The target is small ribosomal subunit protein bS20 from Bacillota.

Target sequence: MANIKSQKKRILTNAKSNDINTARRTRVKNLTKEFMTFIEAKDIAGAEAKLPELVSELMSSDIMHKKSSSRKIAYASRLLDELKKQA

Starting binder: MSEEERRRIFARAYALYISLELELAADAQREGDEEDYEESYAEAARAYRKVRALVEREIVRLARRIFAALENGDDDDAARFLERLEERMERLQ

Backbone model:
């Protein structure tokens, strides 16, 4: 049971984020999950096709620090490179 | 691919996912989007439980600190530990 909900003073009394940010978070989540699924399945072609979409969304959204976006992009790229070396 | 290499790639993929979902949870919390916060927190927690035995101990420790910071609404600590988590992930071999 969420006494986390007792933090609602901060969350609920603050201005709610707009629908654009919600859509951006959802898109990043889905792209990352799809990328991971390709990595886990060792589907290099699928991961290669998905990575540019993930990169584009991470670079264009303001949902996190640009430094953090760049680091996640670099990390995802290395993960794909590691998979390709083992193929 | 060796079993060790497969396990390493799996753990690294999940570290990325945990890092992302924790970042999204922090963003949703700052924006007051309780539904997205709960979803991202739950996804990060599920992923964490799945791989905590496979990833480096420092990554486990940092993830736990981020979960705690989010539960306390401590945006500064969440951001700080997320940065440390990413720095540690960059050094994985």
């Amino acid at each position: 049971m969420a006494n986390i909900k007792s933090q609602k003073k901060r969350i609920l009394t603050n201005a709610k984020s707009n629908d654009i940010n919600t859509a951006r978070r959802t898109r990043v989540k889905n792209l990352t999950k799809e990328f991971m699924t390709f990595i886990e399945a060792k589907d290099i072609a699928g991961a290669e096709a998905k990575l540019p979409e993930l990169v584009s969304e991470l670079m264009s959204s303001d949902i996190m620090h640009k430094k953090s976006s760049s680091r996640k992009i670099a990390y995802a790229s290395r993960l794909l490179d590691e998979l390709k070396k083992q193929a | 691919m060796s079993e060790e290499e497969r396990r390493r790639i799996f753990a690294r993929a999940y570290a990325l996912y945990i890092s992302l979902e924790l970042e999204l949870a922090a963003d949703a919390q700052r924006e007051g989007d309780e539904e997205d916060y709960e979803e991202s927190y739950a996804e990060a927690a599920r992923a964490y439980r799945k791989v905590r035995a496979l990833v480096e101990r420092e990554i486990v420790r940092l993830a736990r600190r981020i979960f705690a910071a989010l539960e306390n609404g401590d945006d500064d600590d969440a951001a700080r530990f997320l940065e440390r988590l990413e720095e540690r992930m960059e050094r994985l071999q």

Every structure and binding effect described here is a computational prediction, not a measurement.

The first variant carries D27N and D36S, and its predicted affinity improves on the starting binder's. Both aspartates formed salt bridges with target R25. N27, in the binder's first helix, hydrogen bonds to that arginine and to the backbone of target I63, using a donor that aspartate lacks. S36 only grazes the target. Either mutation could be responsible, and the pair becomes the parent sequence.

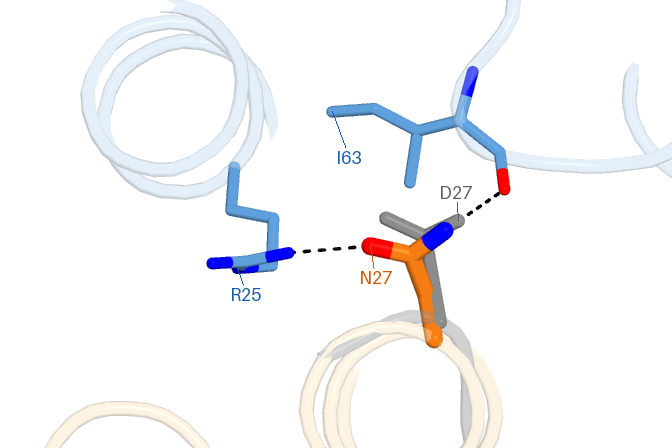
D27N beside target R25 and I63, with the old side chain gray, the new one orange and target residues blue. Dashes in these pictures mark polar contacts in a single prediction; the text follows the consensus of the predictions, so the two can differ.

L16W with D33N doesn't appreciably move predicted binding. Tryptophan occupies leucine's largely hydrophobic site, reaching further to target L54 and L79 and hydrogen bonding to the K72 backbone. In the binder's loop, N33 keeps a hydrogen bond to target T22 but loses the R25 salt bridge. Gains and losses may cancel, and the parent sequence stays.

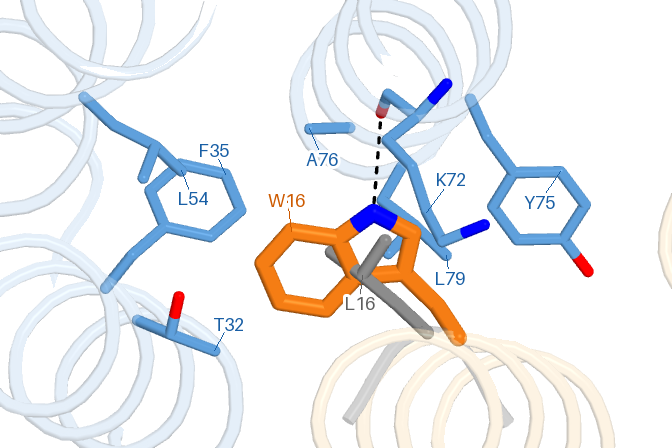
L16W among target T32, F35, L54, K72, Y75, A76 and L79.

Modelling places N27D with M89Q far below the parent sequence. D27 trades its hydrogen bonds for the original salt bridge to target R25. Q89, in the fourth helix, still lies against target Y75, but a polar amide probably suits that ring less than methionine does. This variant cannot separate the two effects.

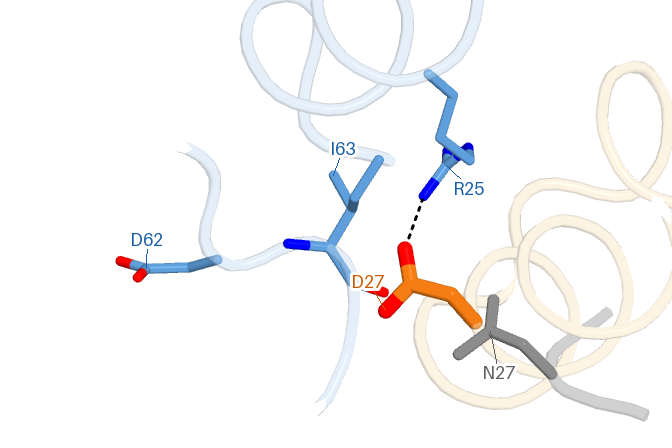
N27D near target R25, D62 and I63.

The binder bearing A13V and L24Q is predicted to stick much worse than the parent sequence. V13 presses against target M36, I39 and L79, which alanine only brushed, while Q24 loses leucine's contact with target V28. Crowding at one site and polarity at the other are both plausible costs.

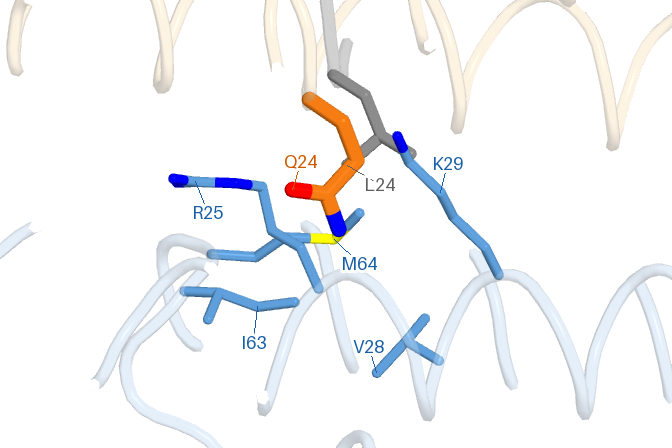
L24Q with target R25, V28, K29, I63 and M64.

Engineered into the parent sequence, I9L and E21N tighten predicted binding. Isoleucine touched target E82 and L83, whereas leucine settles against I39, L79 and L83, an all-hydrophobic set that seems a better match. Binder N21 lies against target K29, as the glutamate did. Both are carried forward, with their separate shares unknown.

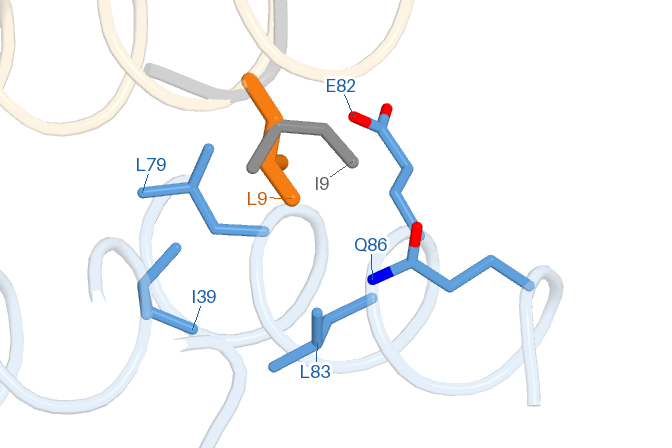
I9L with target I39, L79, E82, L83 and Q86.

After L9S and A13Y, the modelled interface is much less stable. Serine, small and polar, abandons the hydrophobic patch that leucine covered. Y13 extends from target I39 to E40 and L79, but those added contacts do not rescue the variant, and its bulk may be a burden too.

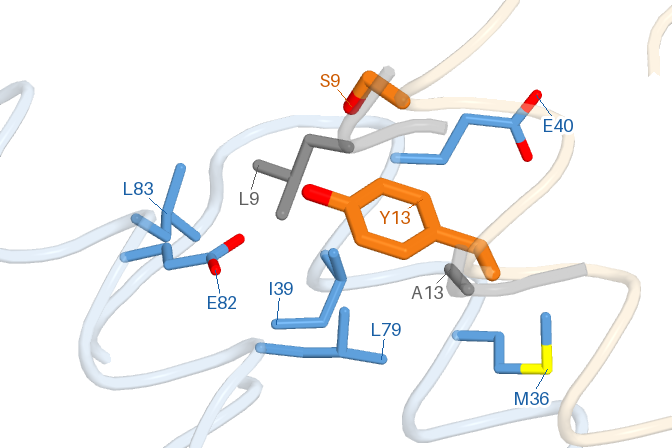
A13Y and L9S near target M36, I39, E40, L79, E82 and L83.

For E31D with Q93N, predicted affinity shows no real departure from the parent sequence. The shorter acid keeps both the hydrogen bond to target N21 and the salt bridge to R25, so either length seems to serve. N93, at the binder's C terminus, makes firmer contact with target R78 to no evident benefit. Neither is kept.

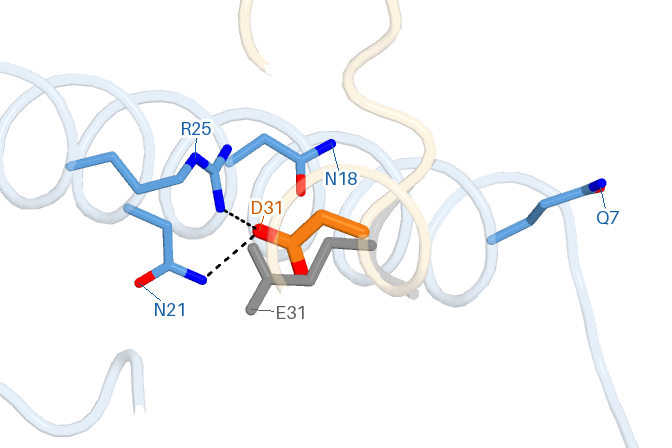
E31D with target Q7, N18, N21 and R25.

A13V with E23D impairs predicted binding. D23 retains glutamate's links to target M64, S68 and K72. V13 adds contacts with target M36 and E40, while binder L9, a helical turn away, loses L79 and L83. Valine may be prying its neighbor off the patch, though a cost from the shorter acid cannot be excluded.

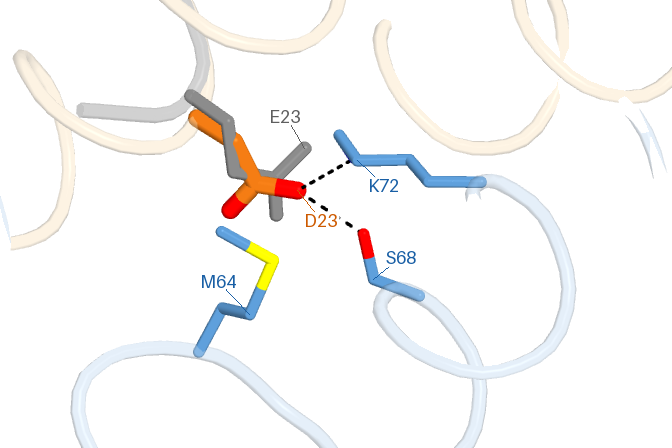
E23D with target M64, S68 and K72.

L20G with A28K is computed to fall far below the parent sequence. No reliable bound arrangement emerges, so there are no new contacts to read. Glycine removes the side chain that met target V28, T32 and K72, and tends to destabilize helices. Lysine puts a positive charge where alanine touched target R25. Either could be disruptive.

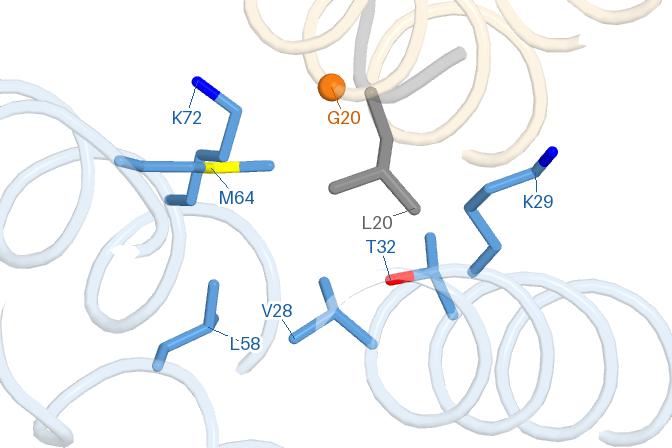
Position 20, the site of L20G, with target V28, K29, T32, L58, M64 and K72.

With L9P and E34R, the binder is expected to stick worse than the parent sequence. Proline gives up leucine's hydrophobic contacts, only skimming target I39 and Q86, and may distort the first helix. Binder position 34 has no lasting contact either way, making proline the likelier cause.

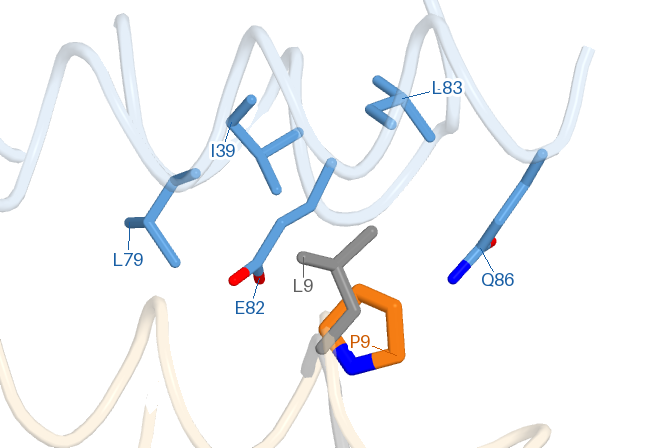
L9P near target I39, L79, E82, L83 and Q86.

Introducing L9F and L24H greatly loosens predicted binding. F9 keeps leucine's partners and adds target E82. H24 loses target R25 and picks up M64, while nearby binder N27 loses its hydrogen bond to R25 and its packing against I63. That suggests histidine fits poorly, although phenylalanine could also be too bulky.

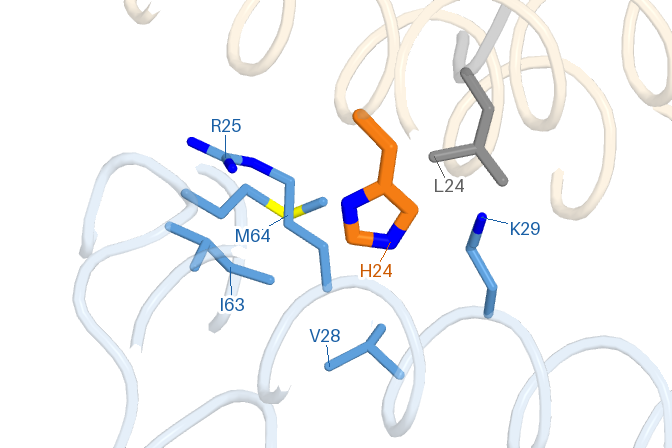
L24H with target R25, V28, K29, I63 and M64.

E43V and E87K leave the modelled interface about as stable as before. Binder position 43 was marginal and now has no regular contact. Reversing the charge at 87 removes a salt bridge to target R71, and binder E90 loses its own as well. These bridges appear dispensable, or else offset by new hydrogen bonds elsewhere. The parent sequence is unchanged.

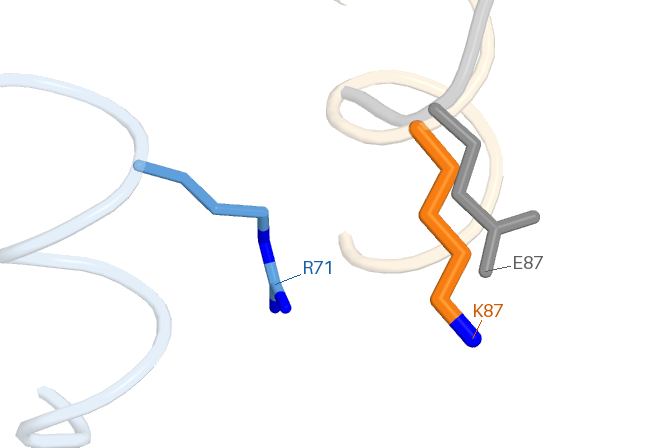
E87K beside target R71.

L16Q with E90K brings a large decline in predicted affinity. Glutamine keeps target Y75 and hydrogen bonds to the K72 backbone, but loses T32, A76 and L79. K90 no longer engages target R71, and binder E23 loses its salt bridge to K72. Since losing the E90 bridge was tolerated earlier, the lost hydrophobic packing is the stronger suspect.

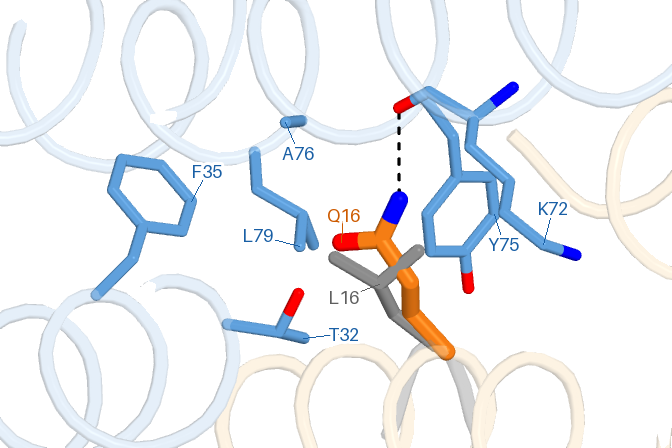
L16Q among target T32, F35, K72, Y75, A76 and L79.

R12N with L20V improves predicted binding. N12 drops arginine's salt bridge to target E82 but keeps a backbone hydrogen bond with Y75. V20 releases target V28 while holding T32 and K72. Neither adds a partner directly, but binder L16 gains target F35, so the smaller side chains may let the helix seat better. This becomes the parent sequence.

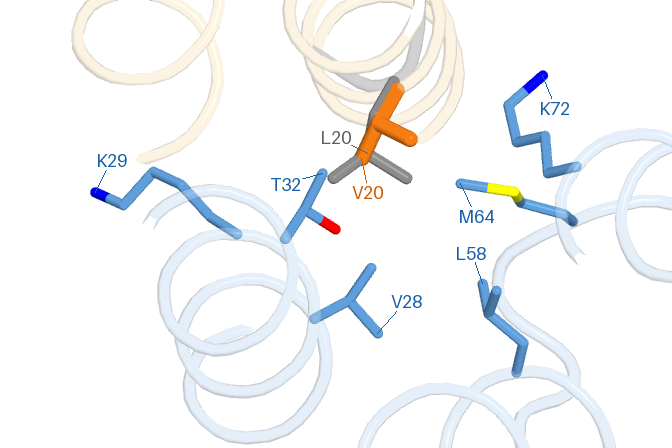
L20V with target V28, K29, T32, L58, M64 and K72.

Modelling puts E5Q with F10T level with the parent sequence. Binder position 5 hardly reaches target Q86 with either residue. T10 stays against target E40 and adds a hydrogen bond to K42, so this polar edge does not seem to need an aromatic ring. Neither mutation is adopted.

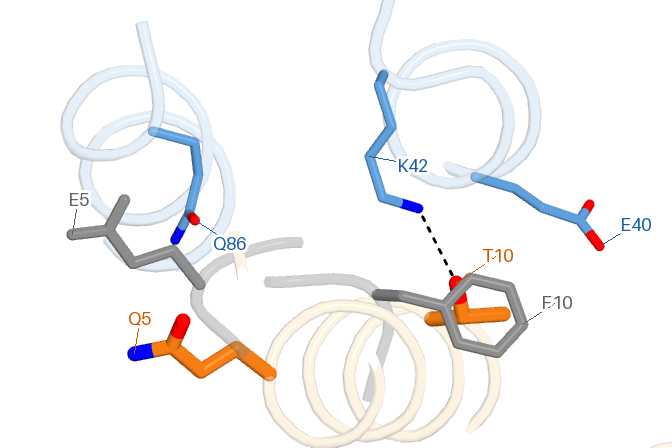
F10T and E5Q with target E40, K42 and Q86.

The binder bearing M1N and N27D is predicted to stick about as well as the parent sequence, which is retained. N1 lets go of target Q86, and D27 again swaps its hydrogen bonds for the R25 salt bridge. Aspartate is tolerated here, which points toward M89Q in the earlier large drop, although the surrounding sequence has since changed.

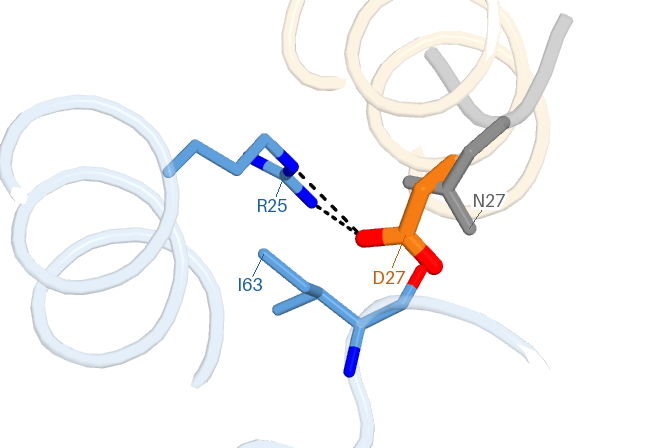
N27D beside target R25 and I63.

The best design combines I9L, R12N, L20V, E21N, D27N and D36S. It is predicted to bind far better than the starting binder, and its interface is modelled with confidence.

Final binder: MSEEERRRLFANAYALYISVNLELAANAQREGDEESYEESYAEAARAYRKVRALVEREIVRLARRIFAALENGDDDDAARFLERLEERMERLQ

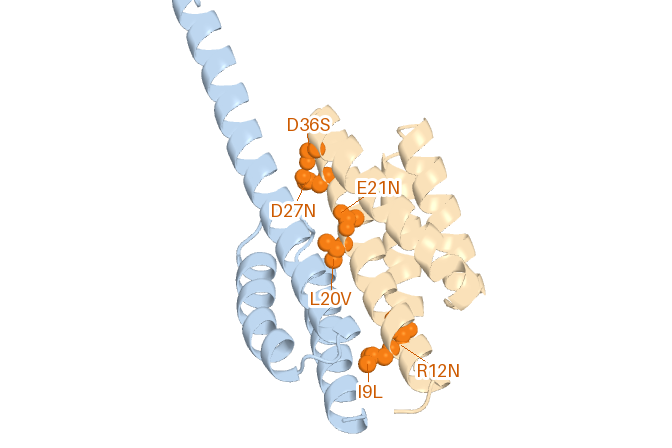
The final complex, with the target pale blue, the binder pale orange and side chains that differ from the start as orange spheres.

The predictions favor a hydrophobic stripe along the binder's first helix, though mutations came in pairs and single-position preferences are inferences. The stripe has leucine at 9 against target I39, L79 and L83, and a small alanine at 13. Leucine at 16, or possibly tryptophan, meets target F35, Y75 and A76. Valine or leucine at 20 covers target T32, and leucine at 24 covers V28. On the fourth helix, M89 against target Y75 looks worth keeping.

Around that core, the models favor polar partners for the target's basic residues: binder E23 and E86 for K72, and binder E31, D33 and asparagine or aspartate at 27 for R25. More salt bridges are not automatically better, since predicted binding rose in variants that gave up those from binder D36 and R12. Avoid polar residues, glycine or proline in the hydrophobic stripe, and anything larger than alanine at 13. A positive charge at 28, beside target R25, is also suspect.